# Reshaping a nanobody's interface with an Actinomycetota protein

The target was the integration host factor-like helix-two turn-helix domain-containing protein from Actinomycetota.

Target sequence: MEVPPLTPEQRLAALDKAAETRRRRAELLQQLKSGQLHLSEVLAQRDDPVIARTRASVLLRALPGIGEAKAARAMADIGIAPSRRVRGLGVHQTAALIALFG

Starting nanobody, numbered sequentially along its chain: EVQLQESGGGLVQAGGSLRLSCAASGSSSSIESAGWYRQAPGKQREVVAVILDGDFEAYVDSVKGRFTISRDNAKNTVYLQMNSLKPEDTAVYYCNVSFPDRPDENEWGKGTLVTVSS

Modelled complex:
Amino acid sequence: MEVPPLTPEQRLAALDKAAETRRRRAELLQQLKSGQLHLSEVLAQRDDPVIARTRASVLLRALPGIGEAKAARAMADIGIAPSRRVRGLGVHQTAALIALFG
Amino acid sequence: EVQLQESGGGLVQAGGSLRLSCAASGSSSSIESAGWYRQAPGKQREVVAVILDGDFEAYVDSVKGRFTISRDNAKNTVYLQMNSLKPEDTAVYYCNVSFPDRPDENEWGKGTLVTVSS
């Protein structure tokens, strides 16, 4: 079975969407780093595809004062796999992250 | 159908203690994880404490050292021991529990009111 190639228009649209996604995620992470946005506010918006597909570890490491070791420790304590994305967090795992980091 | 019965709220003076209970019925399995949440007037419901599978506990900073979450799986009941209560702890307290055989059933009870007077 042959998969048809993307048209030039379809290829450009996919590149535009990827660039927009990267820009929106970078904005989100910068807002977390600066303290303009709290983890609880981000997790409240988990229906946003940009947030839903972001790894939990990436969000935690964006928080002020939270490095890779602290993020990994919290995730291990809560039982969140290292590759887990926001869409895969359980209700009480989400509540635990909010309790620990705000 | 899972049903939750919260109890133990009331009026207490600052510095006092209360023990909240949340009895779950309608599931054949033990509680996997649970949380206590609270909602003060005009505010959004917020997490207070959670207990996860493997008995990991987490607390918001404002209650750390004063509140203890626990559970009795034989009774399918979750508890919140609240010591050294402060007026800012005044809220309606809600429990939520998760069972491994019903991961999508997250029911909230009517809550139990805790009022802490100075």

Nothing was measured: every structure and every effect on binding was a model's prediction.

## The CDRs around target His92 and Ile78

In trial 1, adding Ser98→Asn to the binder's CDR3 was predicted to make binding no different. Serine donated or accepted a hydrogen bond at target His92, and asparagine kept such a bond while also resting against the histidine. The extra contact brought no evident gain, so the starting design remained the parent, the best design so far and the base for the next change.

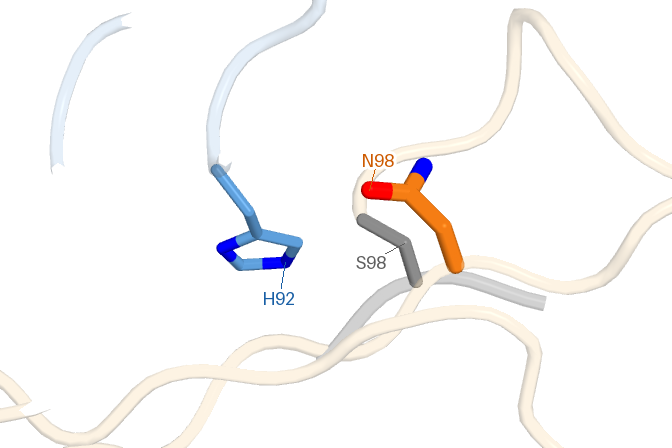
Ser98→Asn beside target His92, with the old side chain in gray, the new one in orange and the target in blue. Only one of the repeated predictions is pictured each time, with dashes for its possible hydrogen bonds; the text follows the consensus of the predictions, so the two can differ.

In trial 2, modelled binding after Phe56→Tyr in CDR2 deteriorated sharply. The phenylalanine had lain against target Asp77 and Ile78. Tyrosine adds only a hydroxyl, which may have been unwelcome near a nonpolar surface, but the variant could not be placed reliably on the target, leaving its contacts unknown. Phe56 stayed.

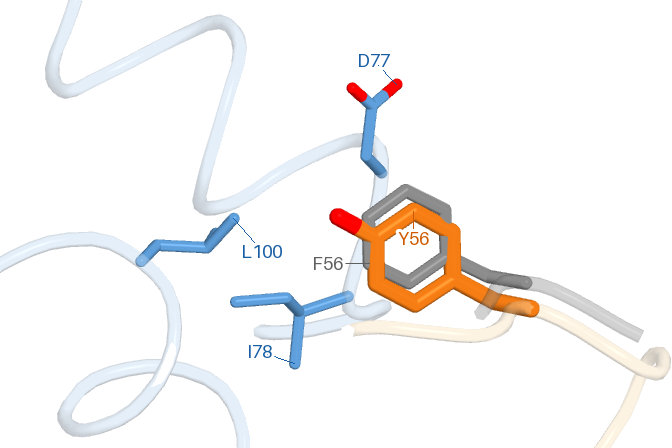
Phe56→Tyr with target Asp77, Ile78 and Leu100.

For the Ser33→Lys variant of trial 3, computed affinity held steady. This CDR1 residue still touched target His92 but no longer hydrogen-bonded to it. Binder Ser98 also lost its bond to His92, and binder Ala58 its contact with target Ala96. Those interactions appeared dispensable here, though lysine offered no advantage and was not kept.

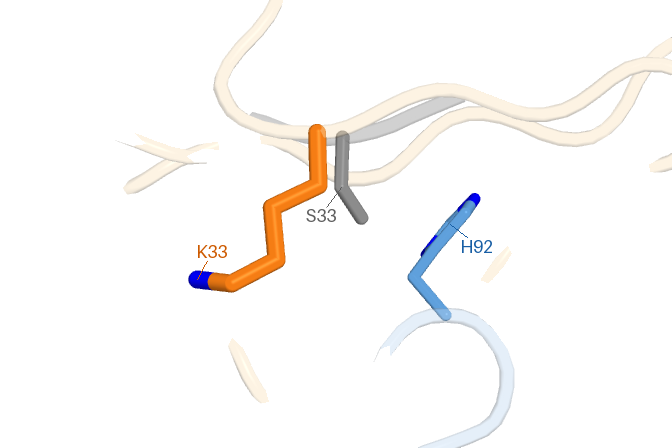
Ser33→Lys next to target His92.

With Leu52→Thr in place in trial 4, predicted binding was about the same as for the parent. Leucine in CDR2 spanned target Ile78 and His92, whereas the shorter threonine reached only Ile78. Binder Val50 picked up a contact with His92, perhaps compensating. The parent was unchanged.

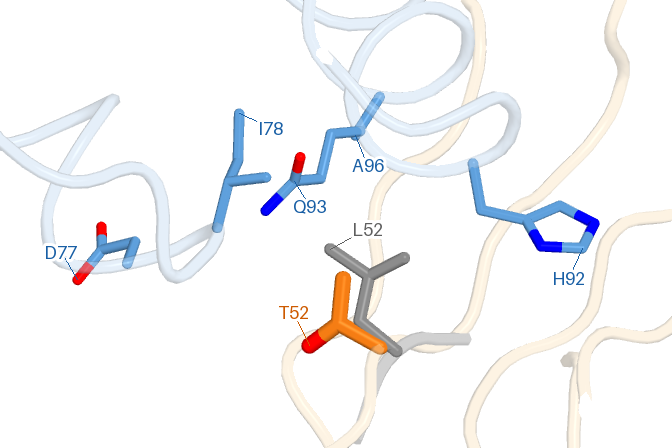
Leu52→Thr among target Asp77, Ile78, His92, Gln93 and Ala96.

## The edges of CDR2 and CDR3

In trial 5, Asp53→Pro was predicted to help binding. Neither residue at this CDR2 position made lasting contact with the target, so contacts did not explain the gain. Proline restricts the backbone and might have steadied the loop carrying Leu52 and Phe56. This variant became the parent.

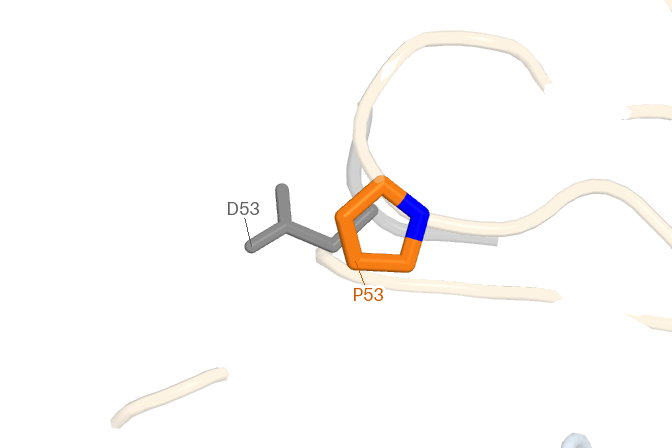
Asp53→Pro, with no target residue near enough to be drawn.

Adding Asn106→Asp to CDR3 in trial 6 was expected to make binding weaker. Asparagine leaned on target Val91, while aspartate had no stable partner. A charged group is costly to withdraw from water beside a nonpolar side chain, which may have mattered in this parent's version of the loop. The change was dropped.

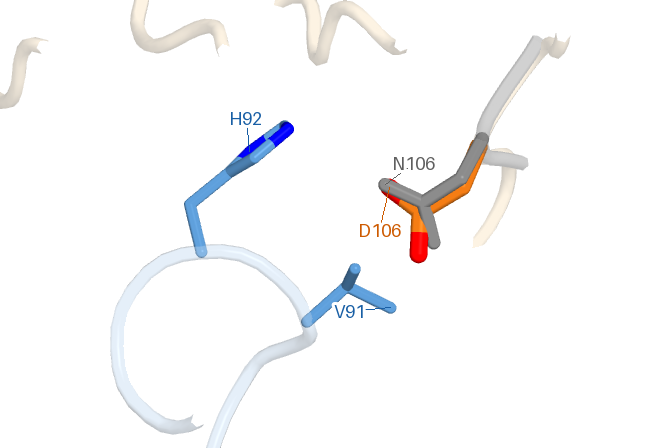
Asn106→Asp near target Val91 and His92.

In trial 7, computed binding after Glu105→Thr remained comparable. This CDR3 position had no persistent target contact with either side chain, suggesting that its charge mattered little. Binder Asn96 stopped packing against target His92, at no evident cost. The parent kept Glu105.

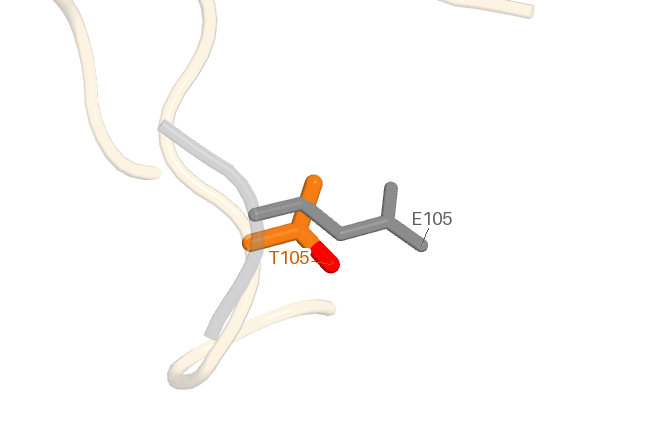
Glu105→Thr, with no target residue within drawing range.

## CDR2 and its neighbors along the target helices

Trial 8 combined Ala58→Ile, Tyr59→Leu and Asn96→Tyr, and predicted affinity declined steeply. In the parent, Ala58 sat against target Ala96 and Leu100, Tyr59 grazed target Ala99, and CDR3's Asn96 hydrogen-bonded to target His92. The variant yielded no trustworthy bound structure. Added bulk at binder positions 58 and 96 could have crowded the interface, but no single change could be blamed, and none was kept.

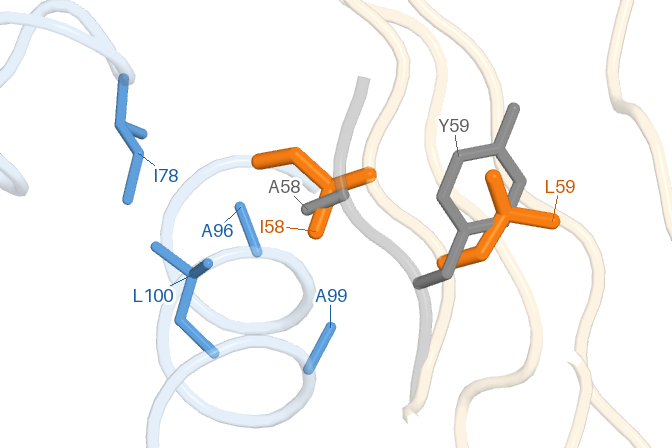
Ala58→Ile and Tyr59→Leu with target Ile78, Ala96, Ala99 and Leu100.

With Gly54→Ser in place in trial 9, modelled binding was stronger than for the parent. Glycine had made no consistent contact, and serine just brushed target Asp77. Elsewhere, binder Val50 gained contact with target His92, while binder Asn106 left target Val91. So light a touch suggested that reduced flexibility in CDR2 may also have contributed. Ser54 was carried forward alongside Pro53.

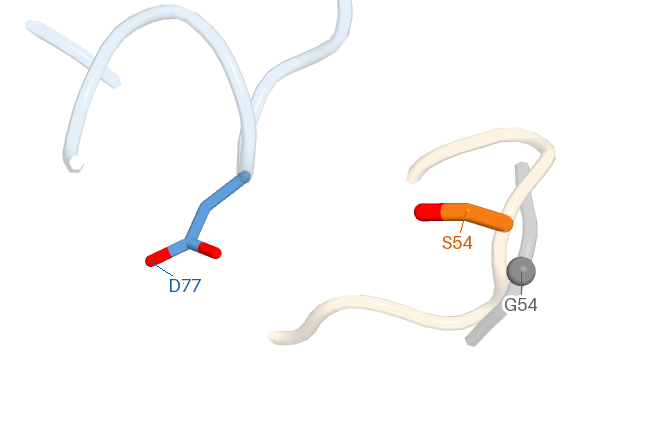
Gly54→Ser beside target Asp77.

In trial 10, Phe56→Ile was predicted to hinder binding severely. The ring by then covered target Asp77, Ile78 and Leu100, but isoleucine reached only Asp77, and binder Asn96 lost a hydrogen bond to target His92. Being hydrophobic was apparently not enough: the site seemed to need the reach of a flat ring. Phe56 was retained.

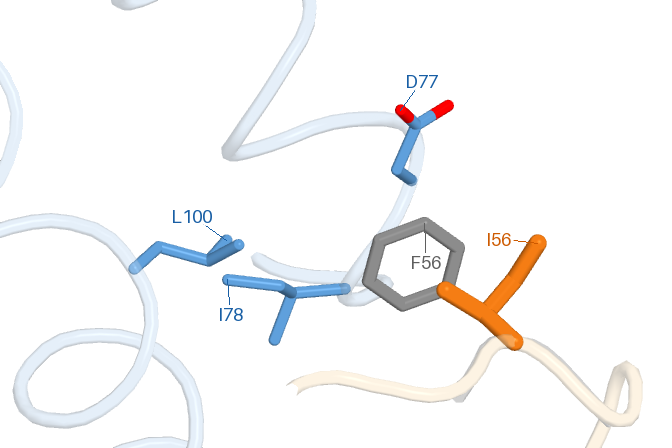
Phe56→Ile with target Asp77, Ile78 and Leu100.

Adding Val50→Leu in trial 11 was expected to make binding far weaker. Valine fitted against target His92, Ala95 and Ala96, and leucine kept only the alanines. Binder Phe56 also parted from target Ile78, and binder Ala58 from target Ala96. One extra carbon in a snug site probably pushed its neighbors off the target, and the change was discarded.

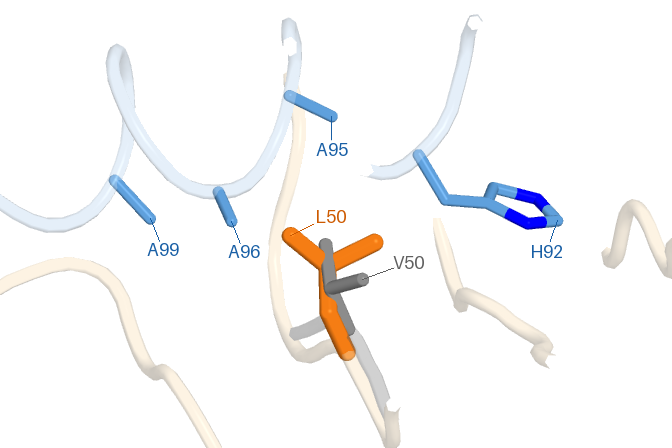
Val50→Leu facing target His92, Ala95, Ala96 and Ala99.

In trial 12, predicted binding after Tyr59→Leu alone deteriorated. Both side chains only skimmed target Ala99, so the contacts gave no explanation. Tyrosine may instead have supported the nanobody's own structure around CDR2. It stayed in the parent.

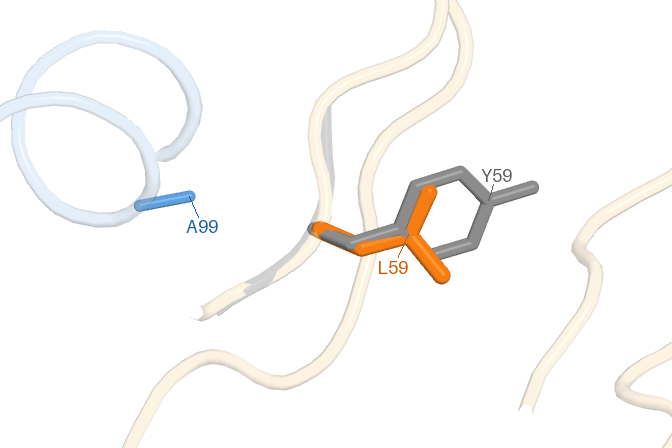
Tyr59→Leu near target Ala99.

## Around target Val91, His92 and Gln93

For the Ser33→Asp variant of trial 13, computed affinity declined. Aspartate remained against target His92 but lost serine's hydrogen bond. Lysine had lost that same bond without penalty in an earlier parent, so a poorly accommodated negative charge was the likelier cause. Ser33 was kept.

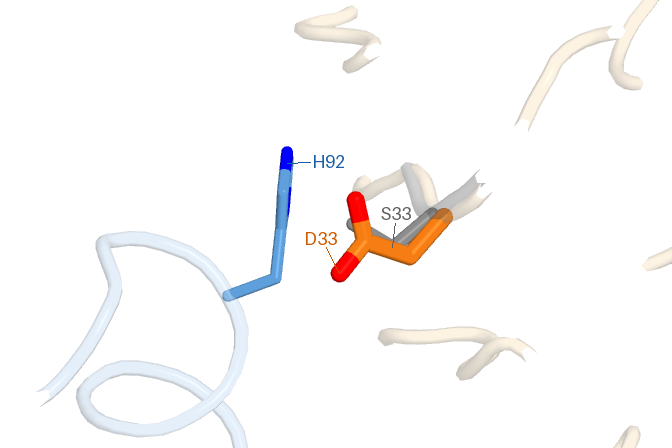
Ser33→Asp next to target His92.

With Leu52→Met and Pro100→Glu in place in trial 14, modelled binding was stronger than for the parent. Methionine preserved the contacts with target Ile78 and His92 and extended to Gln93, as a long, flexible side chain can. Position 100 in CDR3 had no regular target contact before or after, though binder Asn106 regained target Val91. Either methionine's reach or a shift in CDR3 could have been responsible, and both changes were carried forward.

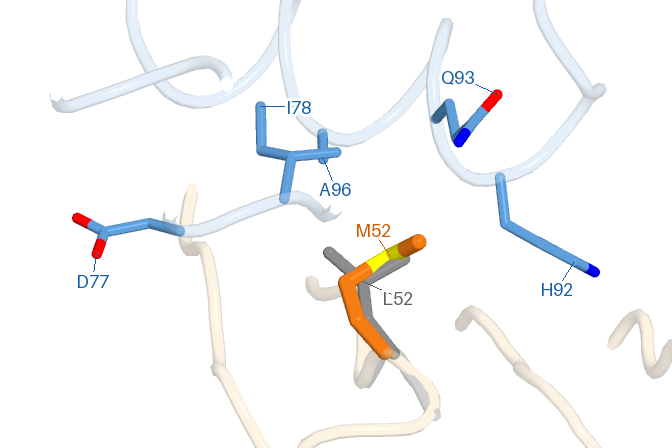
Leu52→Met among target Asp77, Ile78, His92, Gln93 and Ala96.

In trial 15, Glu57→Thr, Ser98→Val and Asn106→Asp together were predicted to help binding. Position 57 in CDR2 held no stable contact either way. Val98 traded a hydrogen bond to target His92 for nonpolar packing against it, and Asp106 kept the contact with target Val91 that it had lacked in trial 6. The effect of aspartate may therefore have depended on its surroundings, or its companions may have outweighed a cost. All three entered the parent, with the credit unassigned.

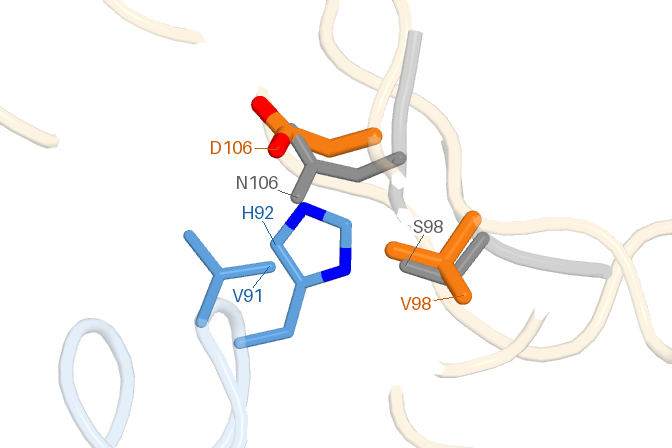
Ser98→Val and Asn106→Asp with target Val91 and His92.

Adding Ser33→Thr, Tyr59→Phe and Asn96→His in trial 16 was expected to make binding much weaker. Thr33 and Phe59 reproduced the old contacts, and binder His96 kept the hydrogen bonds to target His92 while also meeting Val91. However, binder Val50, Val60 and Asp106 lost target His92, Ala99 and Val91, respectively. The larger histidine might have shifted the binder, although the trial did not isolate it. The parent stood.

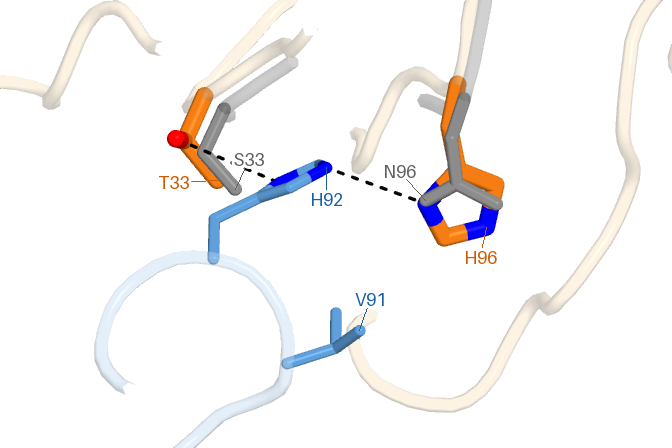
Asn96→His and Ser33→Thr beside target Val91 and His92.

In trial 17, computed binding after Ser33→Thr and Asn96→Ala deteriorated greatly. Both positions lost their side-chain hydrogen bonds to target His92, although the backbone bond at position 96 survived. Framework Tyr37 gained a hydrogen bond and packing with His92, while binder Val50 and Val60 lost target Ala95 and Ala99, respectively. Every variant lacking Asn96 had fared very badly, hinting that its compact amide mattered, but each carried other changes, including Thr33 twice. Neither change was kept.

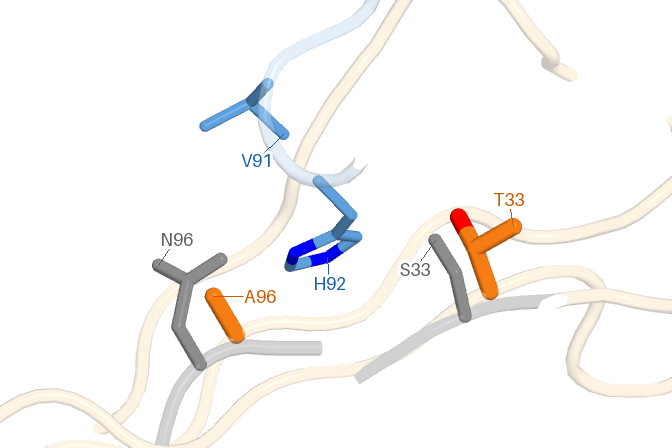
Asn96→Ala and Ser33→Thr beside target Val91 and His92.

## The patch around target Leu100

Trial 18 applied Phe56→Tyr to the current parent, and predicted affinity declined, though less steeply than in trial 2. Tyrosine still lay on target Asp77 and Ile78 but gave up Leu100, and binder Val60 lost target Ala99. This was consistent with a polar hydroxyl being poorly suited to the nonpolar patch. Phe56 again stayed.

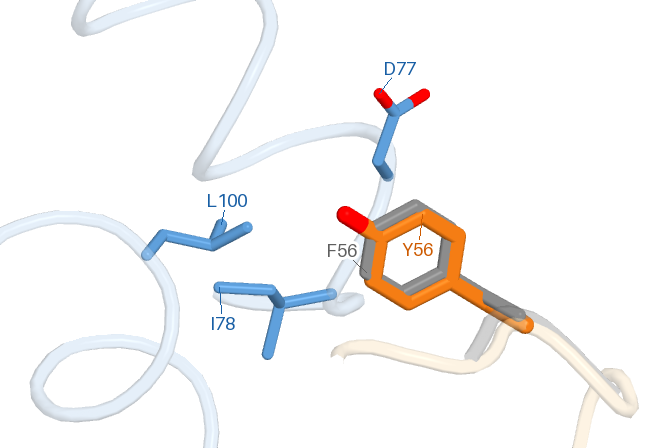
Phe56→Tyr alongside target Asp77, Ile78 and Leu100.

With Ala58→Val and Tyr59→Ile in place in trial 19, modelled binding was far weaker than for the parent. Valine added target Ala99 to alanine's contacts with Ala96 and Leu100, but Ile59 lost the faint touch on Ala99, and framework Val47 came away from target Ile98. Valine may have wedged the surfaces apart, and replacing Tyr59 had already been costly in trial 12, so either change could have contributed. Both were discarded.

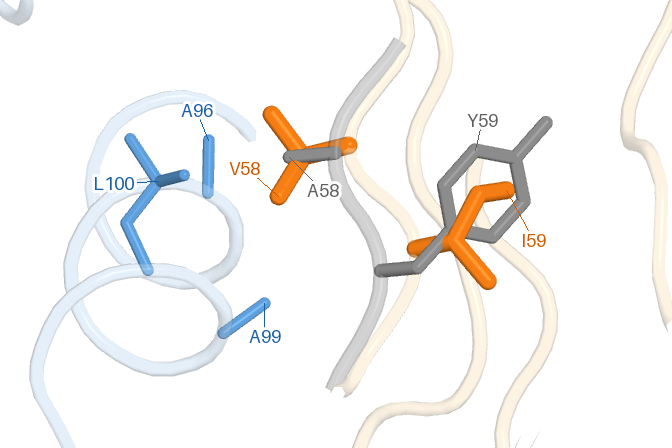
Ala58→Val and Tyr59→Ile with target Ala96, Ala99 and Leu100.

## The whole interface

The best design came from trial 15 and carried Leu52→Met, Asp53→Pro, Gly54→Ser, Glu57→Thr, Ser98→Val, Pro100→Glu and Asn106→Asp. It was predicted to bind far better than the starting nanobody, with a confidently modelled interface.

Final sequence: EVQLQESGGGLVQAGGSLRLSCAASGSSSSIESAGWYRQAPGKQREVVAVIMPSDFTAYVDSVKGRFTISRDNAKNTVYLQMNSLKPEDTAVYYCNVVFEDRPDEDEWGKGTLVTVSS

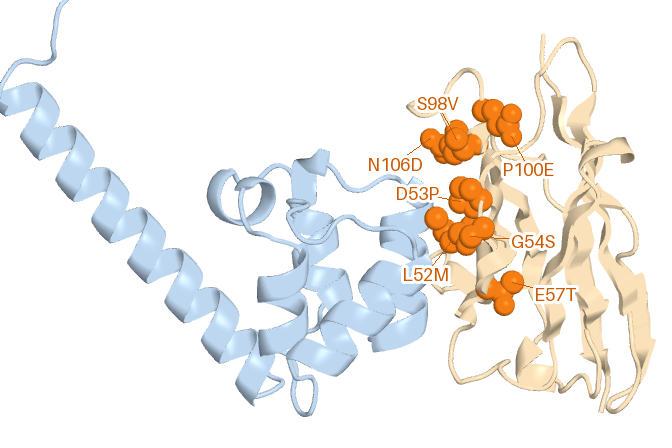
The final complex, with the target in pale blue, the binder in pale orange and the side chains that differ from the start as orange spheres.

The predictions favored a binder that surrounded target His92. Binder Ser33 and Asn96 hydrogen-bonded to it, Ala34 added a backbone bond, and Val50, Met52 and Val98 supplied nonpolar packing, with Asp106 against neighboring target Val91. Asn96 looked worth preserving, although it was never changed alone. Positions 52 and 98 were more permissive, and position 33 tolerated lysine but not aspartate.

Across the rest of the helical surface, the predictions favored closely fitted nonpolar side chains: Phe56 over target Asp77, Ile78 and Leu100, a small Ala58 against target Ala96 and Leu100, framework Val47 on target Ala95 and Ile98, and Val60 on target Ala99. They also preferred Pro53, Ser54 and Tyr59, despite little or no target contact. They disfavored adding a hydroxyl to Phe56 or removing its ring, enlarging Val50 to leucine and, with less certainty, adding bulk at binder position 58.